Nanobody design against a Pediococcus acyl-phosphate glycerol 3-phosphate acyltransferase

Target sequence: MTFKNRRVLKDYQNQGYFLYGNHTQPVGDVLTPRHISPFKSMYTLASPANLGLPILGPMLTMGGAIIVPDSWRKLREFDRIVKKRIDQKHGIMIYPEAHVWPYYTKIRPFPDSAFHYPIQLQAPSFCVTTTYQKRKFGSKPRRTVYIDGPFLPKANLNKKAQQEHLHQEIYNCMVKRSRSSTYEYIKYQKKGEEA

Starting nanobody: QVQLQESGGGSVQPGGSLTLSCAASGYTSSITIMGWFRQAPGKENEGVAAINIPFGIITYADSVKGRFTISRDNAKDTVYLRMNSLKPEDTAIYYCASAVRDVRTDEDYEYWGQGTQVTVSS

Here is the predicted structure of the unmutated complex.
């Protein structure tokens, strides 16, 4: 796995921030934040079902930090937990496509509501785009991860407009970077859509 | 500031299906959670399903897992509860609920619908 443009995080080591990534690796996507910044506390926001993980025990022993809200009460406290981690100058990884599509080379649509917390907290965000290229040997693709940012809230706009703008910036960035994928290891086709 | 309107309740035979909907109106951009609760006669209020709207994180009560599905229409401020394989024990008043937390002031608000009756009987 190769990282490109990771240095954009350099000036933000002492600040809480969000990372937004495409979701293409069931296990690897839990660990990606740790590989991006190994000395910063990093948390992934997800349920096991959204990550495609049947069992969390092994993932916790591999040093992944996952926030897993499993009840109404824990979902109600979710905003407080997010704020706490950002105030502690930690990173939070979010996969706004929700469910994993292994090795997918395009970006699935996701709503602007995914950007609620960076706007509410006035925190920086970064785009983390996983792309796939053919290896010299073997059938599994090479994985190249691009990191772009910072994307800052446009504080002169109202909160709804800031959220829509941040969504547009990160979605367009992710789509642009996804064009670096040159190898469709798994081909996805919706049944009947081309008729 | 937030109003919730349930619809889709009714009577159905065991094994049947119903879909409930909850439309939110008012100051909906601050809603981070929507969910469903139910109260059967003589029983305590029970959480059924919930969704964290920014990230699509979903929870279910164990009693409904595999039978009920919560979903959200991204273009509308509406959540749905698709209830399949209904049992007499699912008979209850179903309430939509939402929560708003102002992360800057730490103010926390909870909003509830009026409820819709679901009856499962032969």
């Amino acid at each position: 796995m190769t990282f490109k443009n990771r240095r954009v995080l350099k000036d933000y080591q002492n600040q809480g921030y969000f990372l937004y990534g495409n979701h293409t690796q069931p296990v690897g996507d839990v660990l990606t934040p740790r590989h991006i910044s190994p000395f910063k506390s990093m948390y992934t926001l997800a349920s096991p079902a959204n990550l495609g993980l049947p069992i969390l025990g092994p993932m916790l022993t591999m040093g992944g930090a996952i926030i897993v809200p499993d009840s109404w009460r824990k979902l109600r406290e979710f905003d407080r937990i997010v704020k706490k981690r950002i105030d502690q100058k930690h990173g939070i990884m979010i996969y706004p496509e929700a469910h994993v599509w292994p090795y997918y080379t395009k970006i699935r649509p996701f709503p602007d509501s995914a950007f609620h917390y960076p706007i509410q907290l006035q925190a920086p965000s970064f785009c983390v785009t996983t792309t796939y290229q053919k290896r010299k040997f073997g059938s599994k693709p090479r994985r190249t991860v691009y990191i772009d940012g910072p994307f800052l809230p446009k504080a002169n706009l109202n909160k709804k407009a800031q959220q829509e703008h941040l969504h547009q910036e990160i979605y367009n960035c992710m789509v642009k970077r996804s064009r670096s994928s040159t190898y469709e290891y798994i081909k996805y086709q919706k049944k009947g859509e081309e008729a | 500031q937030v109003q919730l309107q349930e619809s889709g309740g009714g009577s159905v035979q065991p094994g049947g299906s119903l879909t409930l909907s909850c439309a939110a109106s008012g100051y909906t951009s601050s809603i981070t959670i929507m969910g469903w609760f139910r109260q059967a006669p003589g029983k305590e209020n029970e959480g059924v399903a919930a969704i964290n709207i920014p990230f699509g994180i979903i929870t279910y009560a164990d009693s409904v897992k595999g039978r009920f599905t919560i979903s959200r229409d991204n273009a509308k401020d509406t959540v749905y509860l698709r209830m399949n394989s209904l049992k007499p024990e699912d008979t209850a008043i179903y309430y939509c609920a939402s929560a708003v937390r102002d992360v800057r002031t730490d103010e926390d608000y909870e909003y509830w619908g009026q409820g819709t009756q679901v009856t499962v009987s032969s």

The site is largely helical. The target's Trp72, Leu75, Phe78, His116 and Tyr117 offer aliphatic and aromatic surface, beside a charged stretch containing Arg76, Asp79, Arg80 and Lys83. Numbering runs sequentially along each chain, not by an antibody scheme. All structures and binding effects are predictions, not measurements, and may be mistaken. Each trial makes replacements in the template, the best nanobody so far.

Trial 1 combines T59D and R104L. In CDR2, Thr59 rests against the target's Asp70, Ser71 and Leu75, while Arg104 in CDR3 lies near the target's like-charged Lys159. The pair is expected to reduce affinity sharply and is dropped. No reliable pose emerges. A carboxylate beside the target's Asp70 could be unfavorable, but the two effects cannot be separated.

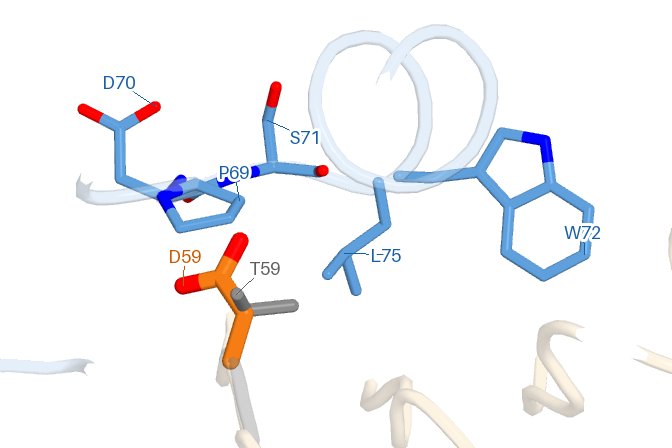
T59D laid onto the template's pose near target Asp70, Ser71 and Leu75, with the old side chain gray, the new one orange and target residues blue. These views use one predicted model apiece and draw its polar contacts as dashes; the discussion ignores those that don't recur across predictions.

Trial 2 makes E110D in CDR3. Glu110 lies against the target's Trp72 and Arg76 and forms a salt bridge with that arginine. Predicted affinity is higher, and the variant becomes the template. Asp110 keeps only the salt bridge. Elsewhere, the nanobody's Ala99 meets the target's Trp72 and its Ser29 gains backbone hydrogen bonds with target His116 and Gln120, although Arg101 and Val103 lose some packing. The shorter acid may let the nanobody settle differently while preserving the charge pair.

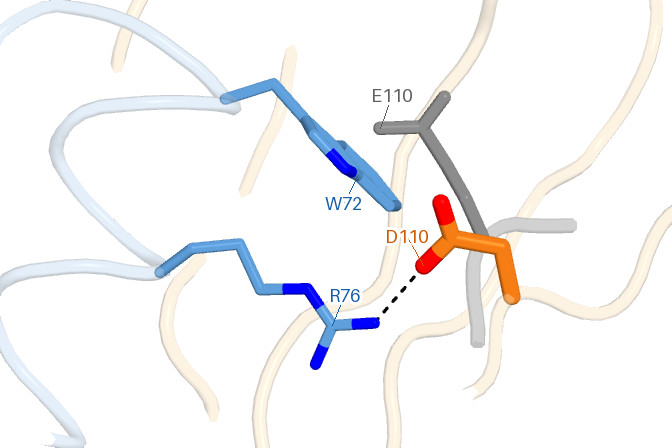
E110D beside target Trp72 and Arg76.

Trial 3 tests T32S in CDR1, where Thr32 hydrogen-bonds to the target's Asp79 and touches both that residue and His116. The replacement is predicted to strengthen binding and is carried forward. Ser32 retains the hydrogen bond and the His116 contact but no longer presses against Asp79. The hydroxyl seems to be the useful part, and threonine's methyl may crowd the carboxylate.

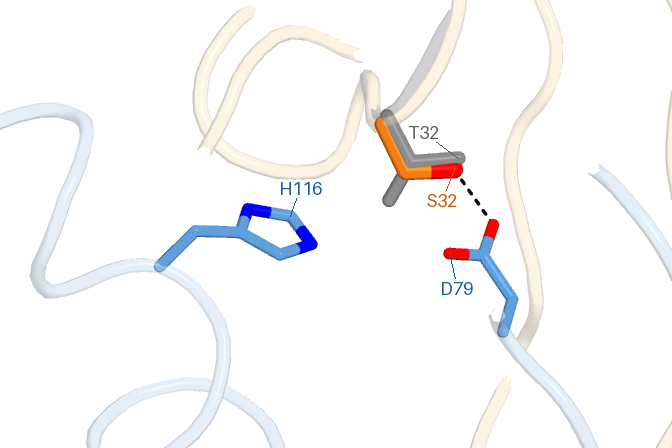
T32S with target Asp79 and His116.

Trial 4 pairs S29R with V103P. Ser29 in CDR1 makes backbone hydrogen bonds with the target's His116 and Gln120 and touches Lys160; Val103 in CDR3 contacts the target's Lys83 and Leu121. This variant is predicted to bind far more weakly and is set aside. Its placement is uncertain. Arginine would bring bulk and positive charge near the target's lysines, and proline could distort CDR3, so either may be responsible.

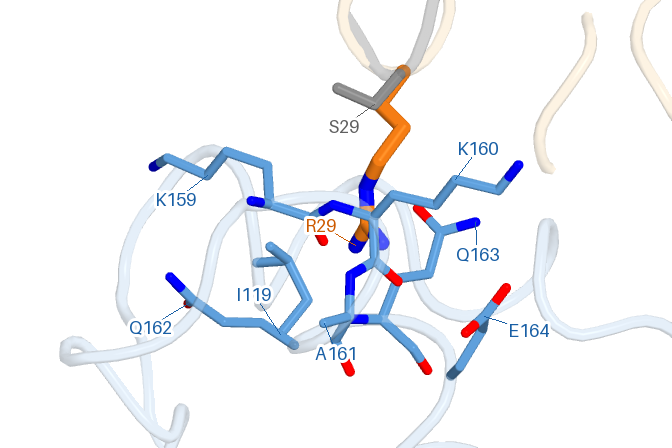
S29R laid onto the template's pose, near target Lys159, Lys160 and their neighbors.

Trial 5 introduces S32T and A97Q. Ser32 holds the hydrogen bond to the target's Asp79 and touches His116, and Ala97, at the base of CDR3, sits against the target's Trp72. The combination is predicted to destabilize the complex severely, so the template stands. Thr32 resumes its earlier contacts, while Gln97 only grazes the target's Arg76. The nanobody's Ile33 and Ala99 also lose Trp72, and Ser29 loses its bond to target Gln120. Glutamine may be too large for the space around the tryptophan, though it is not tested alone.

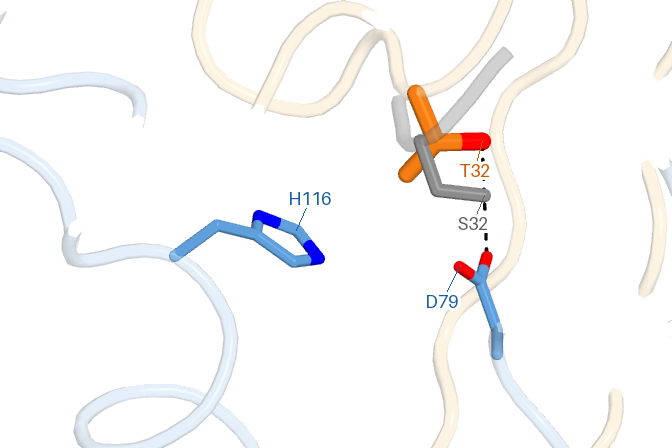
S32T next to target Asp79 and His116.

Trial 6 is D102L, at a CDR3 position with no lasting target contact. Predicted affinity is essentially unchanged, and the replacement is not kept. Leu102 also stays clear of the target, which probably explains the indifference, although the nanobody's Asp110 now touches target Trp72.

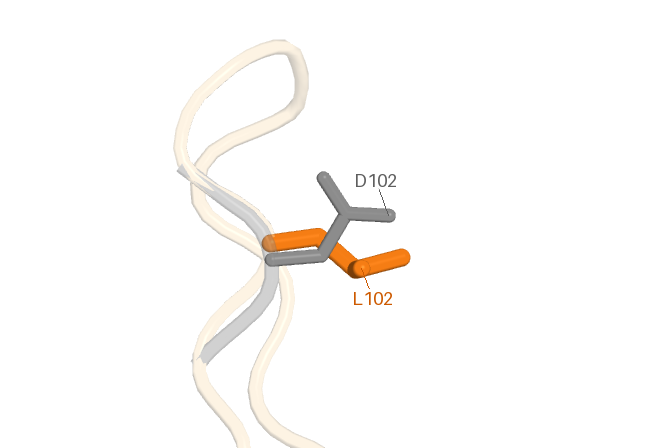
D102L, with no target residue close enough to draw.

Trial 7 makes A99R and Y109Q in CDR3. Ala99 contacts the target's Trp72, and Tyr109 has a backbone hydrogen bond with the target's Arg76. Together they are expected to reduce affinity greatly, and neither is retained. The complex cannot be modelled with confidence. A long cation near the target's Arg76 could clash and repel, while losing the tyrosine could unsettle the loop.

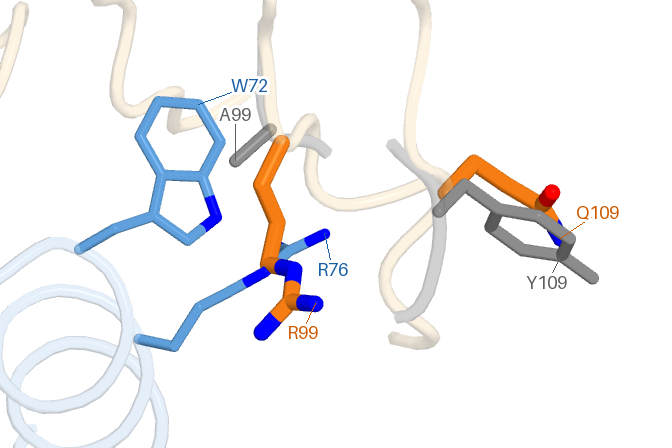
A99R and Y109Q laid onto the template's pose at target Trp72 and Arg76.

Trial 8 tries Y109F alone, removing the hydroxyl from the residue that shares a backbone hydrogen bond with target Arg76. Predicted affinity is much lower, and Tyr109 stays. No dependable pose is found. The contacts do not explain so large an effect; the hydroxyl might help hold CDR3 in shape.

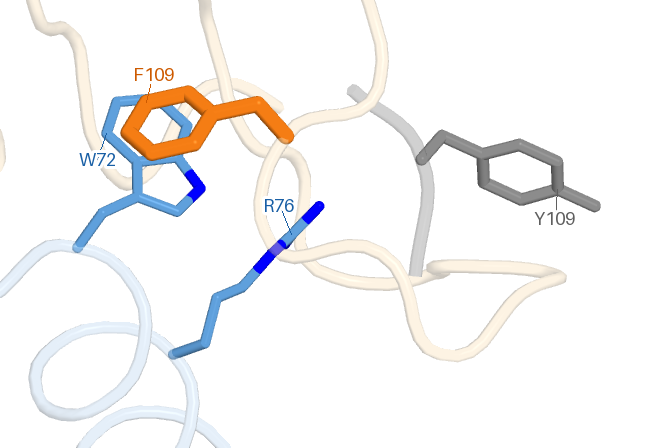
Y109F laid onto the template's pose near target Trp72 and Arg76.

Trial 9 combines S30A and F55L. Ser30 in CDR1 just brushes the target's His116 and Gln120, whereas Phe55 in CDR2 nestles among the target's Leu45, Phe78, Ile94 and Tyr117. The variant is predicted to bind more tightly and takes over as the template. Ala30 remains marginal, Leu55 contacts only Leu45 and Phe78 of that group, and the nanobody's Ser29 now reaches target Lys159. Leucine may fit the hydrophobic patch with less strain, but the gain belongs to the pair.

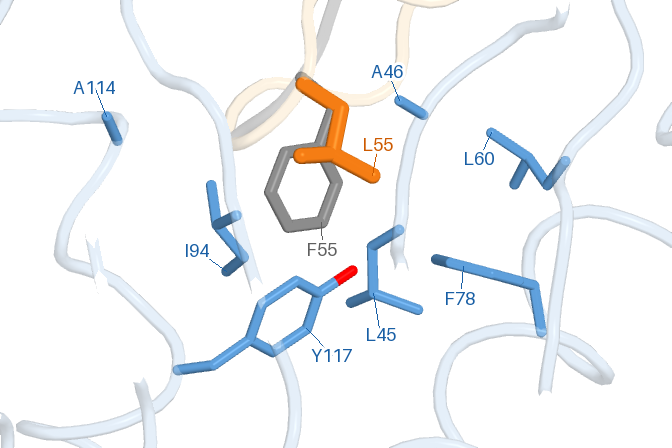
F55L among target Leu45, Phe78, Ile94, Tyr117 and nearby residues.

Trial 10 makes R101L and E107K in CDR3. Arg101 lies against the target's like-charged Arg80, and Glu107 has no persistent partner. These replacements are predicted to stabilize the complex, and both enter the template. Leu101 lies along the target's Asp79, Arg80 and Lys83, Lys107 skims Arg80, and the nanobody's Asp106 gains a salt bridge to that arginine. Relieving repulsion while covering the aliphatic parts of these side chains is a plausible reason, though neither replacement is isolated.

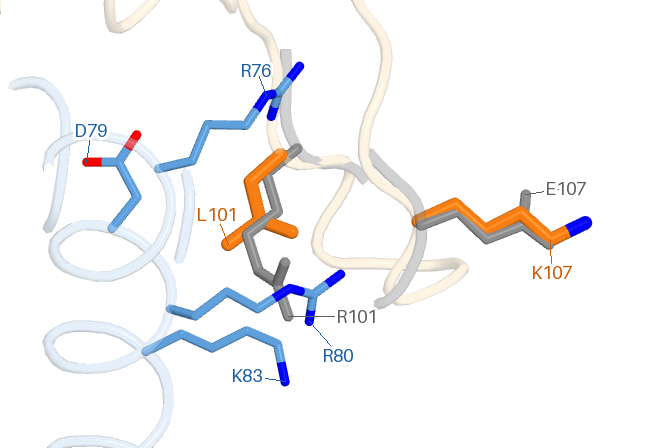
R101L and E107K with target Arg76, Asp79, Arg80 and Lys83.

Trial 11 tests T59K, replacing the threonine that sits against the target's Asp70, Ser71 and Leu75. It is predicted to weaken binding and is not adopted. Lys59 touches only Asp70 and forms no salt bridge. Taken with trial 1, this suggests that the spot suits a compact neutral residue better than either charge.

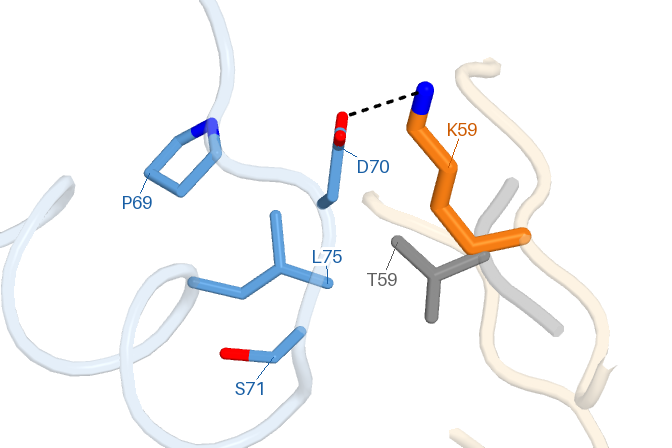
T59K near target Pro69, Asp70, Ser71 and Leu75.

Trial 12 is D108M in CDR3, where Asp108 forms salt bridges with the target's Arg76 and Arg80. Predicted affinity stays about level, and the template is unchanged. Met108 lies against both arginines and makes a backbone hydrogen bond with Arg76. The nanobody's Val103 gains a backbone bond with target Lys83, while its Asp106 loses the bridge to Arg80 and approaches target Asp87. New packing and hydrogen bonds apparently offset the lost charge pairs.

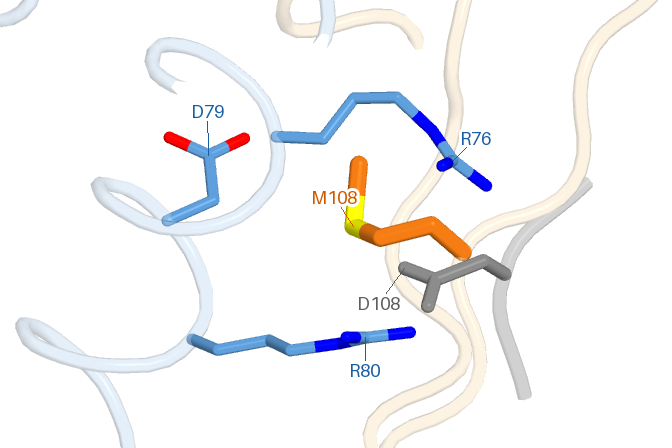
D108M beside target Arg76, Asp79 and Arg80.

Trial 13 makes S29D. Ser29 has backbone hydrogen bonds with the target's His116 and Gln120 and touches Lys159 and Lys160. The replacement is expected to leave affinity much as it is, and serine remains. Asp29 keeps the Gln120 bond and the Lys159 contact but loses the others. It forms no salt bridge with the lysines, which may be why the added charge brings no benefit.

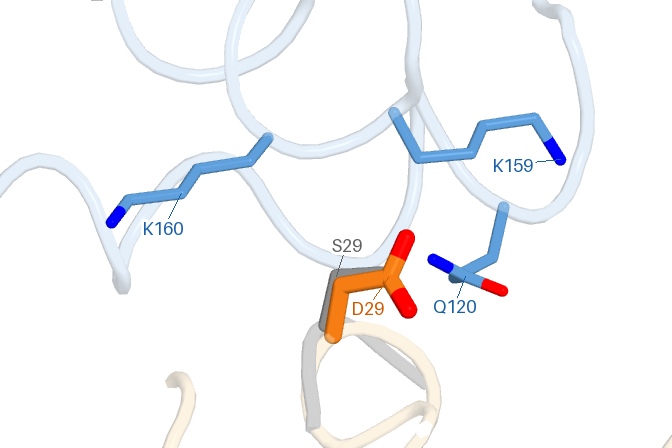
S29D with target Gln120, Lys159 and Lys160.

Trial 14 pairs Y27Q with I57L. Tyr27 in CDR1 lightly touches the target's Lys159, and Ile57 in CDR2 has no stable contact in this template. The variant is predicted to bind much more weakly and is discarded. Gln27 stays off the target, and Leu57 meets target Val68. The nanobody's Thr59 shifts toward target Trp72 and hydrogen-bonds to the Asp70 backbone, and Val100 gains a backbone bond with target Arg76, but Ile33 and Ala97 both lose Trp72. Disturbed packing around the tryptophan may outweigh the new contacts.

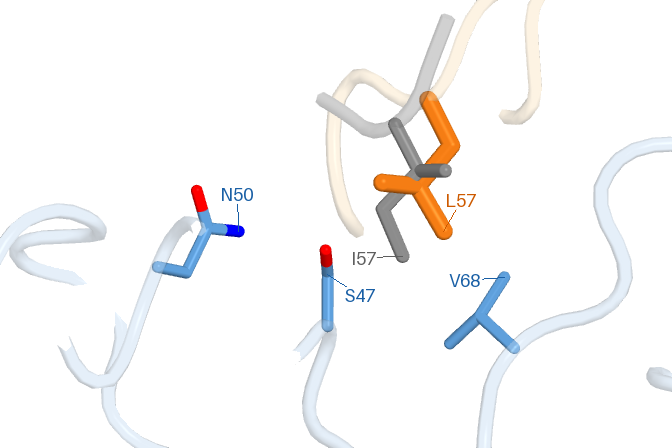
I57L near target Ser47, Asn50 and Val68.

Trial 15 introduces I31T and Y109E. Ile31 in CDR1 is in only faint contact with the target's His116, as is Tyr109 with the target's Arg76. Predicted affinity is lower, so neither is kept. Thr31 still brushes His116, and Glu109 finds no steady partner. The nanobody's Leu101 loses target Arg80 and Lys83, and Val103 also loses Lys83. This fits a role for Tyr109 in shaping CDR3, although I31T may contribute.

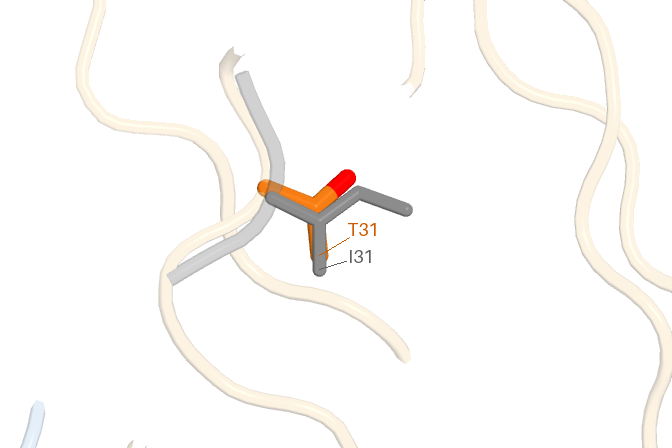
I31T, with no target residue near enough to be shown.

The best design is the template from trial 10, carrying S30A, T32S, F55L, R101L, E107K and E110D. It has a confidently modelled interface and is predicted to bind far more tightly than the starting nanobody.

Final nanobody: QVQLQESGGGSVQPGGSLTLSCAASGYTSAISIMGWFRQAPGKENEGVAAINIPLGIITYADSVKGRFTISRDNAKDTVYLRMNSLKPEDTAIYYCASAVLDVRTDKDYDYWGQGTQVTVSS

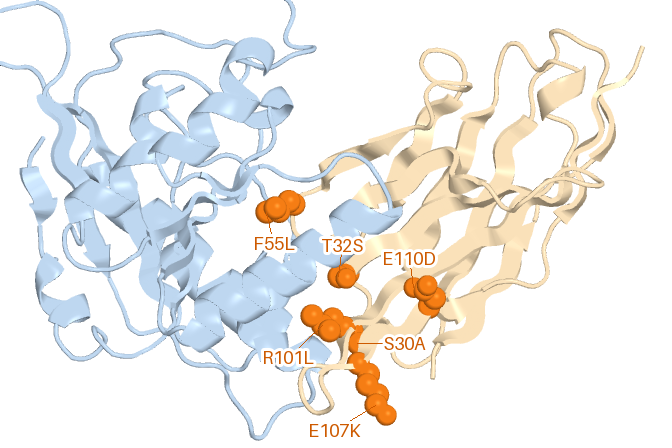
The whole final complex, with the target pale blue, the nanobody pale orange and side chains that differ from the start as orange spheres.

Against this target, the predictions favor nonpolar packing around its Trp72, supplied by the nanobody's Ile33, framework Phe37, and small alanines at 50, 97 and 99. They favor leucine at nanobody position 55 against target Leu45 and Phe78, and compact, neutral Thr59 against target Leu75. Serine suits position 32, hydrogen-bonding to target Asp79, while Ser29 anchors CDR1 through backbone bonds with target His116 and Gln120.

The target's basic stretch of Arg76, Arg80 and Lys83 is best met, in these models, by a short acid at nanobody position 110, aspartates at 106 and 108, and aliphatic residues at 101 and 103. Methionine serves about as well at 108, and position 102 tolerates leucine. The predictions argue against charge at 59 and against replacing Tyr109, however little it touches. Less certainly, since the evidence comes from paired replacements, they discourage long side chains at 97 and 99, arginine at 29 or 101, proline at 103, and changing 27 and 57 together.